Client: My target is a barstar family protein from Deinococcus, possibly a single domain of it: MRLDDLVTFTDTPDLMDRPDRVVVTIPKQVTTLAELYDFYGEVLGRERYFGRNSAAFVDCLTNPERHATSWQEIVVWHPSLPHMGKRAVRRYFGDLLFALRRVHEIRGRSPSFPLRIRVVFRAGTRQQLVRWSQSELRWLGIDH

The starting design is a 74-residue minibinder: DIESAYKRREYLFDALDALSDAKARISSGSSSEKSKTIDELLSQLEKLLDSPDIDNIDAWASIMSKVAKFLAKN

Predicted starting complex, target first:
């Protein structure tokens, strides 16, 4: 499984508004991972809540029953990396990759699974994210 | 297995967070020996997260035991 098959690195993301699509634009001004996951809950959560930890975040992001609306596509756009420091960004990127791998596996077994998740970063962030996240890529079995 | 690796990875991150919180408390209390011990534990945890040794159950258990003992005495 290759990183570029899971994550899009581009400066020209498709953010077009559509009825069954939600675009989540990640703010850079979050200071903790818990605050970032609260933001996800606010935007996507059935009760405006995804949990404030990695396991709850992954479970909620990948489960349409936890979403406020039955979106067919969630686009997560990062116009810049969140200002949380290396450790939190590394954990966040690993959580996203784990969620994307899970959805990829579900869709492989069940092609009718309705949810797609597209995670997008700017092209210029790829090198830094890969450098910071070597251990995450390794245990996830993601080639880069 | 992926799920087990994820759980071990989570314990490591939680330990890093707990030690960082403990360091902040100790810095206000001016104990240089405890602060040095925390820095050594933080370094060991970061090294494990940065290496293929995340699948090494013995290395993981060893560092987690040290962290747990330190925090219990905190």
């Amino acid at each position: 499984m290759r990183l570029d098959d899971l994550v899009t690195f581009t400066d020209t993301p498709d953010l077009m508004d559509r009825p069954d699509r939600v675009v989540v634009t990640i703010p850079k001004q979050v200071t903790t991972l818990a605050e970032l996951y609260d933001f996800y809950g606010e935007v996507l959560g059935r009760e405006r809540y995804f949990g404030r930890n990695s396991a709850a975040f992954v479970d909620c992001l990948t489960n349409p029953e936890r979403h406020a609306t039955s979106w067919q596509e969630i686009v997560v756009w990062h116009p810049s990396l969140p200002h949380m420091g290396k450790r939190a960004v590394r954990r966040y990127f690993g959580d996203l990759l784990f969620a994307l791998r899970r959805v990829h596996e579900i869709r492989g077994r069940s092609p009718s699974f309705p949810l797609r998740i597209r995670v997008v970063f700017r092209a210029g962030t790829r090198q830094q994210l890969v450098r910071w996240s070597q251990s995450e890529l390794r245990w996830l079995g993601i080639d880069h | 297995d992926i799920e087990s690796a994820y759980k071990r990875r989570e314990y490591l991150f939680d330990a890093l967070d707990a030690l960082s919180d403990a360091k902040a408390r100790i810095s206000s209390g001016s104990s240089s020996e405890k602060s040095k011990t925390i820095d050594e534990l933080l370094s060991q945890l970061e090294k494990l997260l940065d290496s293929p040794d995340i699948d090494n159950i013995d290395a993981w258990a060893s560092i987690m035991s040290k962290v747990a003992k330190f925090l219990a005495k905190n």

How does it sit?

Consultant: Every structure and outcome here is computed, and none reflects a measured affinity. The binder's first helix lies across a mostly helical site. Its I2, A5 and Y6 meet a hydrophobic patch around target F98, W139 and L140. Further along, F13 rests against target R87, R91 and E136, while acidic residues on this helix and the second pair with target arginines. A binder loop also reaches W139.

Client: What does the mutation F13V do to that contact with target R87, R91 and E136?

Consultant: Predicted binding is much weaker. Valine reaches only R91, and binder D14 loses its salt bridge to that arginine. A small side chain probably cannot replace a ring lying against the long arginine stems.

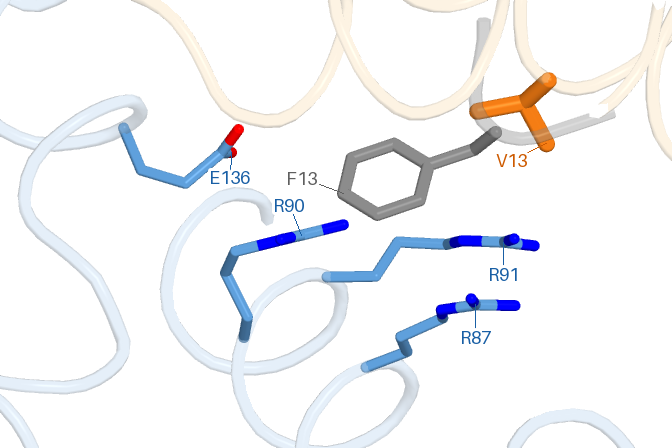
F13V near target R87, R90, R91 and E136, with the old side chain gray, the new one orange and target residues blue. Only one of the repeated predictions is pictured each time, with dashes for its possible hydrogen bonds; the text follows the consensus of the predictions, so the two can differ.

Client: Binder D50, on the second helix, pairs with target R90 and has a backbone hydrogen bond with R138. What about D50E?

Consultant: It ranks about the same, so the start remains the baseline. Glutamate keeps the R138 bond and pairs with target K86 instead, apparently an even trade.

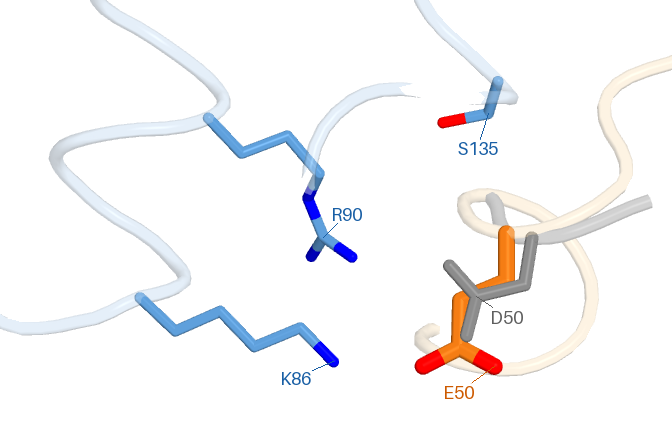
D50E with target K86, R90 and S135.

Client: Binder Y6 touches target A55, F98 and W139 and hydrogen-bonds to the backbone of S54 and A55. Suppose Y6V accompanies F13V?

Consultant: Predicted affinity is far lower, and the binder cannot be placed reliably. Removing both rings probably strips away too much contact, but F13V is already costly alone, so Y6V's share is unclear.

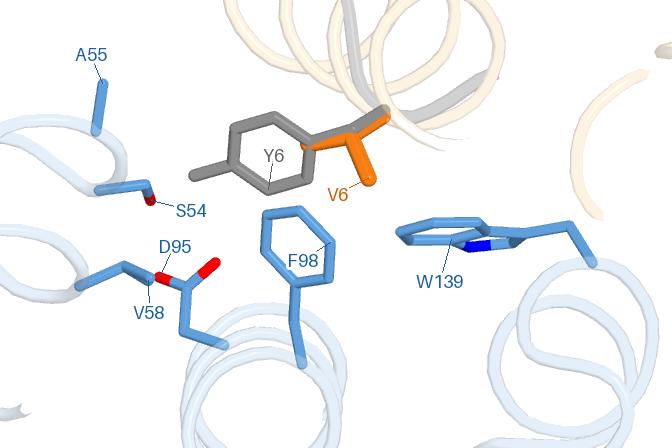
Y6V, laid onto the baseline pose, with target S54, A55, V58, D95, F98 and W139.

Client: And A5I, where the alanine touches target W139, together with F13K?

Consultant: That comes out far behind in the prediction. The pose shifts: I5 still meets W139, but K13 turns to target S54 and D95, and binder R9 loses its salt bridge with D95. Lysine may draw the helix toward a different partner, though A5I could contribute.

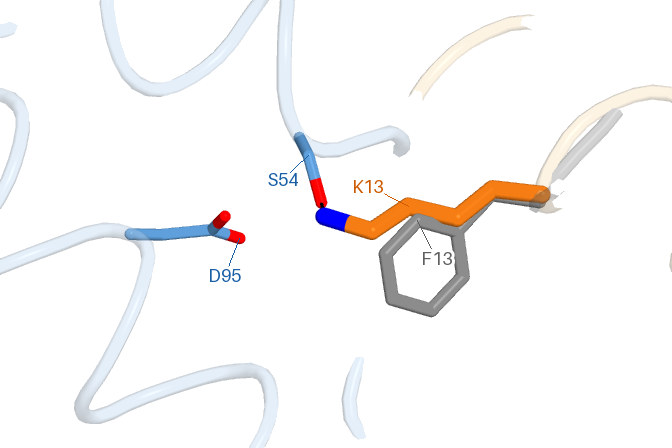
F13K with target S54 and D95, the old binder laid onto the new pose.

Client: Binder R9 pairs with target D95 and E136, touches W139 and lies near R91, which binder D14 pairs with. How do R9E and D14E fare together?

Consultant: The design ranks far worse, with no dependable placement. Glutamate at position 9 would face acidic residues, so repulsion is plausible, but neither mutation is isolated.

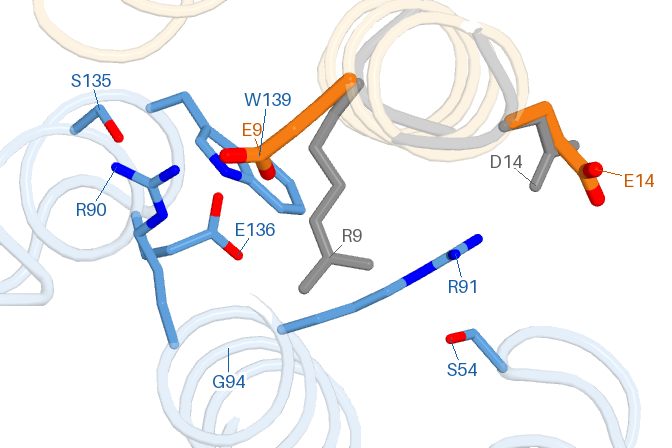
R9E and D14E, laid onto the baseline pose, with target S54, R90, R91, G94, S135, E136 and W139.

Client: Binder E3 pairs with target R102, and L16 lies against R87 with a backbone hydrogen bond. What of E3R with L16D?

Consultant: Predicted binding weakens sharply. R3 finds no lasting partner, while D16 pairs with target R87 and R91 in a shifted pose where binder F13 leaves R87. The added salt bridges apparently do not make up for what is disturbed.

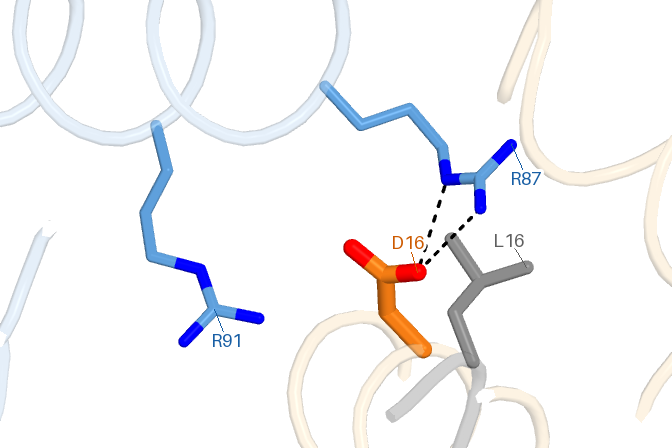
L16D with target R87 and R91.

Client: Binder D17 pairs with target R87 and R91, while S51 just grazes R138. What happens with D17R and S51A?

Consultant: Predicted affinity is much lower, and the pose is uncertain. Putting an arginine among target arginines is the likelier cause, although the mutations come together.

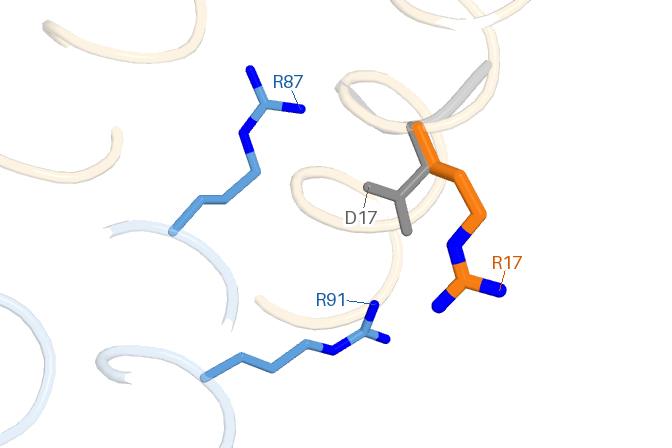
D17R, laid onto the baseline pose, with target R87 and R91.

Client: Binder E10 pairs with target R91 but sits near the acidic D95. What about E10R?

Consultant: Predicted binding is stronger, making this the baseline. R10 lies against target S54 and A55, and binder Y6 now hydrogen-bonds to D95. Relieving the repulsion with D95 and adding contact probably outweigh the lost salt bridge.

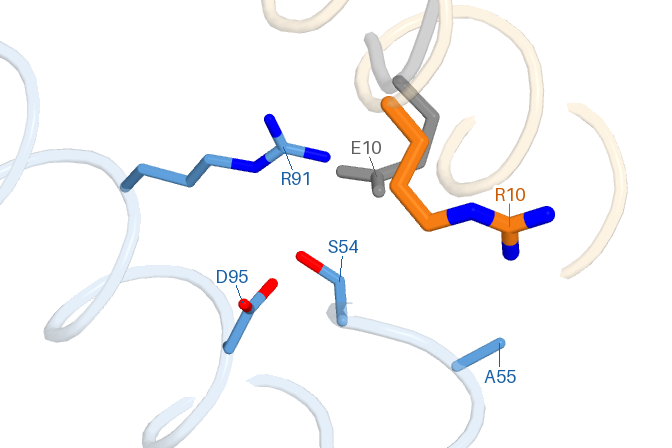
E10R with target S54, A55, R91 and D95.

Client: On that baseline, how does L16I fare, where the leucine meets target R87?

Consultant: It ranks worse. Isoleucine still touches R87, but the backbone hydrogen bond goes, as do the bonds from binder D17 and S20 to that arginine. Branching nearer the backbone may disturb how R87 is held.

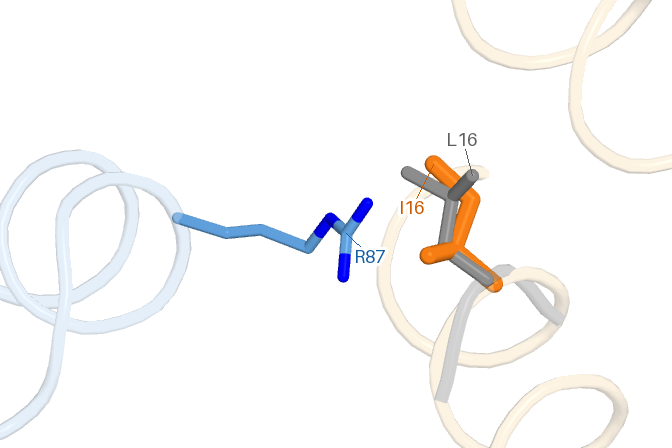
L16I with target R87.

Client: Binder Y6 now contacts target D95 and F98, and F13 touches R87, R90 and R91. What if Y6F and F13Y are combined?

Consultant: The pair comes out well behind in the prediction. F6 has broad contact, including target V58, F98 and W139, but cannot hydrogen-bond to D95. Y13 bonds to target R90, while binder L16, D17 and S20 lose their bonds to R87. Either loss could matter.

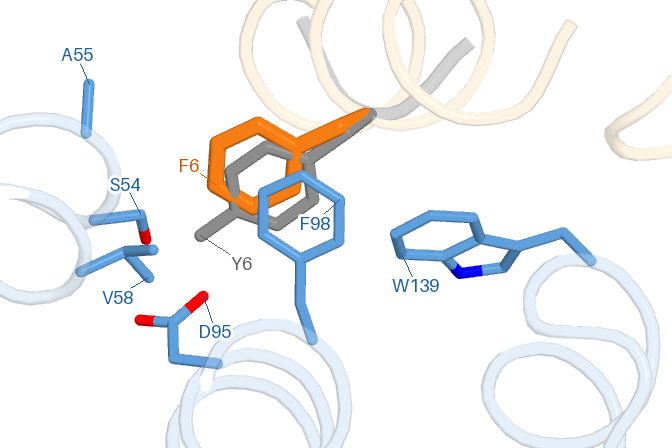
Y6F with target S54, A55, V58, D95, F98 and W139.

Client: How about L16R, again beside target R87, with D55E in the binder loop, where the aspartate only brushes W139?

Consultant: Predicted binding is far weaker. R16 brings positive charge close to target R87 and R91, and E55 makes no stable contact. Repulsion at position 16 seems the likelier explanation.

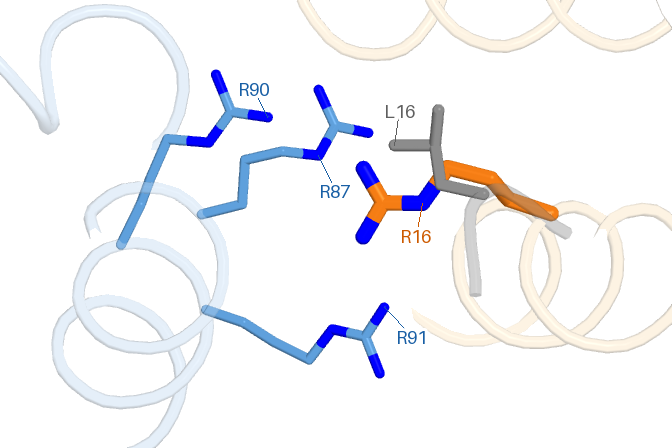
L16R with target R87, R90 and R91.

Client: Binder E3 touches target F98 and pairs with R102, while L42 hardly reaches R87. What do E3M and L42M give?

Consultant: Predicted affinity is essentially unchanged, and the baseline stays. M3 keeps the F98 contact without the salt bridge, and M42 remains marginal. The pairing with R102 appears dispensable.

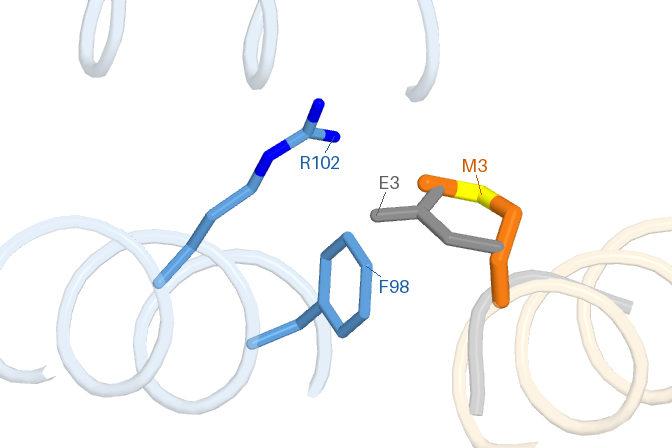
E3M with target F98 and R102.

Client: Binder R9 currently touches target W139 and pairs with E136. What about R9K, along with F13Y by the target arginines?

Consultant: That ranks much worse and yields no trustworthy pose. Lysine keeps the charge, so charge alone seems insufficient, but without a reliable structure the cause is open.

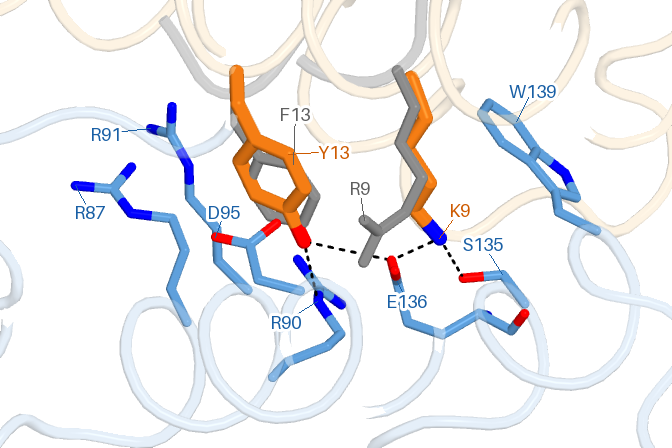
R9K and F13Y with target R87, R90, R91, D95, S135, E136 and W139.

Client: And F13Y with I54P? The binder's I54 is in the loop and has no consistent target contact on this baseline.

Consultant: This design comes out ahead in the prediction and becomes the baseline. Y13 rests against target R91 and hydrogen-bonds to E136. P54 meets target W139, as do binder L12 and the backbone of L49. Proline may steady the loop against that ring, but neither mutation can take sole credit. The result for tyrosine at 13 evidently depends on what accompanies it.

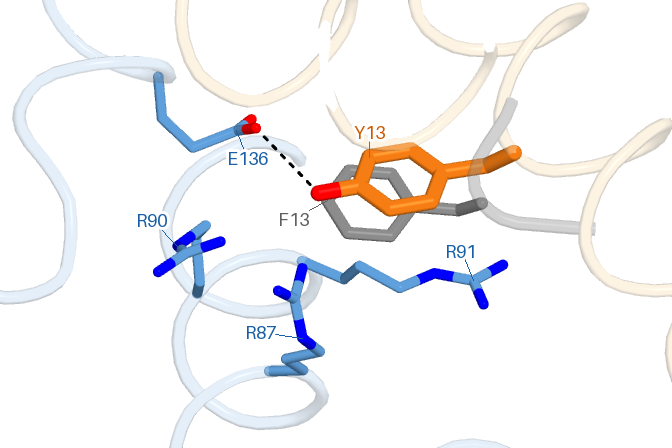
F13Y with target R87, R90, R91 and E136.

Client: With binder L12 touching target W139, what does L12W do?

Consultant: Predicted affinity falls a long way. The new tryptophan still touches W139, but binder L49 loses its backbone bond there, Y6 leaves target L140, and R10 leaves target S54. Other contacts form, yet the bulk probably crowds the arrangement around W139.

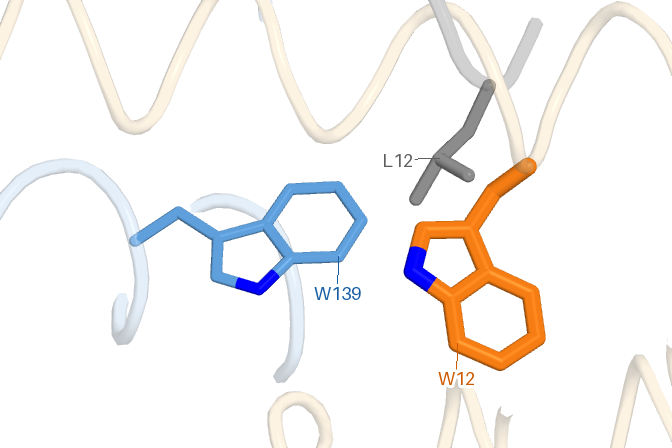
L12W with target W139.

Client: Binder P52, in the loop, lies against target S135, R138 and W139. What about P52G?

Consultant: It is level in the prediction, so the baseline holds. Glycine only skims those residues, while binder I2 gains contact with target F98 and R10 with target A55. Those gains may offset the loss.

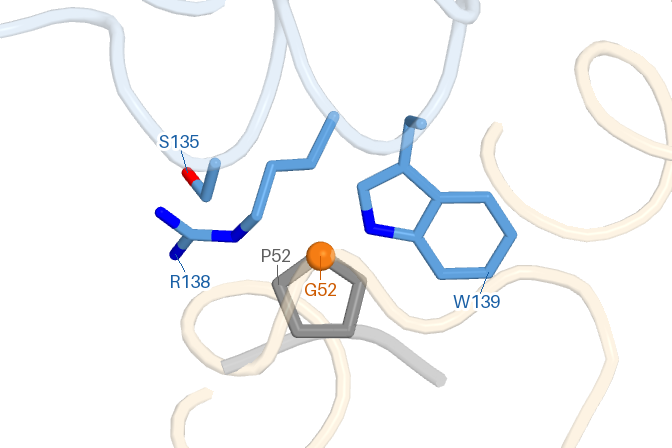
P52G with target S135, R138 and W139.

Client: Suppose P52G comes with R9M? Here binder R9 pairs with target D95 and E136, bonds to the R91 backbone and touches G94 and W139.

Consultant: Predicted binding is stronger, and both mutations enter the baseline. M9 gives up the salt bridges and nestles against target E136, W139 and L140. Since P52G alone makes little difference, methionine probably supplies the gain. A flexible, nonpolar side chain may suit this spot better than a charge that is costly to bury.

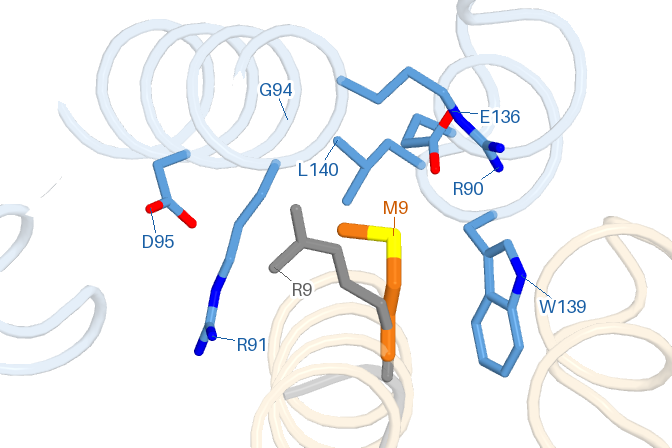
R9M with target R90, R91, G94, D95, E136, W139 and L140.

Client: Binder D50 pairs with target R90, and D53 is at the fringe of W139. What about D50T with D53S?

Consultant: The predicted ranking hardly moves, and the baseline is kept. T50 has a backbone hydrogen bond with target R138, which S53 only grazes. Binder E46 and Y13 take up R90, perhaps covering for the lost salt bridge.

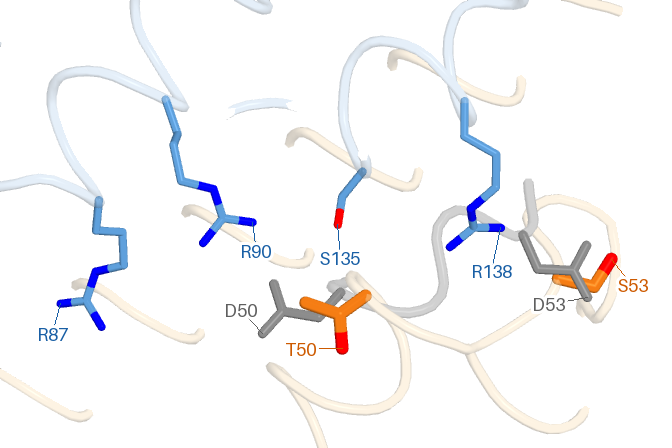
D50T and D53S with target R87, R90, S135 and R138.

Client: Binder L49 has a backbone hydrogen bond with target W139. How does L49Y fare?

Consultant: Predicted affinity is lower. Tyrosine keeps that bond, touches target S135 and hydrogen-bonds to E136. The contacts look favorable and do not explain the drop.

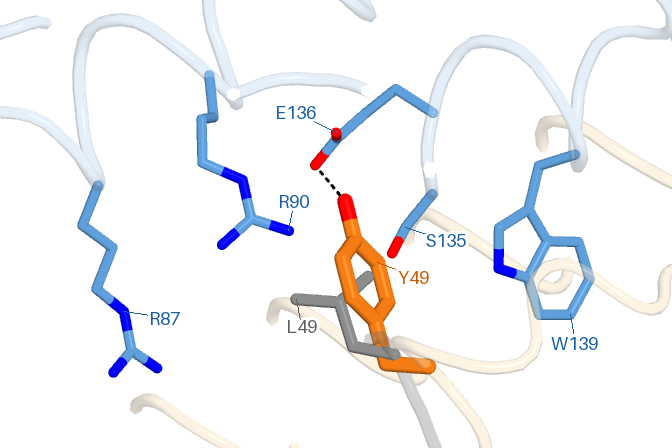
L49Y with target R87, R90, S135, E136 and W139.

Client: Which design is best overall?

Consultant: The one carrying R9M, E10R, F13Y, P52G and I54P. It ranks far better than the start, with a confidently predicted interface. Its sequence is: DIESAYKRMRYLYDALDALSDAKARISSGSSSEKSKTIDELLSQLEKLLDSGDPDNIDAWASIMSKVAKFLAKN

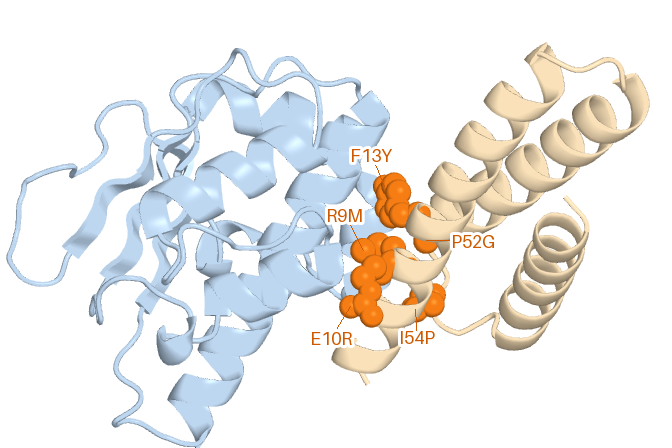
The final complex, with the target pale blue, the binder pale orange and side chains that differ from the start as orange spheres.

Client: So what does this target want from a binder?

Consultant: The predictions favor nonpolar cover over target F98, W139 and L140, supplied by binder I2, Y6, M9, L12 and P54. Methionine is preferred to arginine at 9, and leucine to the bulkier tryptophan at 12. Tyrosine at 6 also offers a hydrogen bond to target D95, and beside it arginine at 10 ranks better than glutamate.

Toward target R87 and R91, they favor an aromatic ring at binder position 13, with tyrosine coming out ahead only when introduced with P54, and leucine at 16. Acidic residues at 14, 17 and 46 complement those arginines, whereas positions 3, 50 and 52 tolerate some change.

The predictions argue against valine at 13, isoleucine at 16 and tyrosine at 49. From combined mutations, and so less certainly, they also discourage replacing Y6, putting lysine at 13, lysine or glutamate at 9, any charge at 16, or arginine at 17. Extra salt bridges and hydrogen bonds do not by themselves raise predicted affinity; the side chain must also fit without unsettling its neighbors.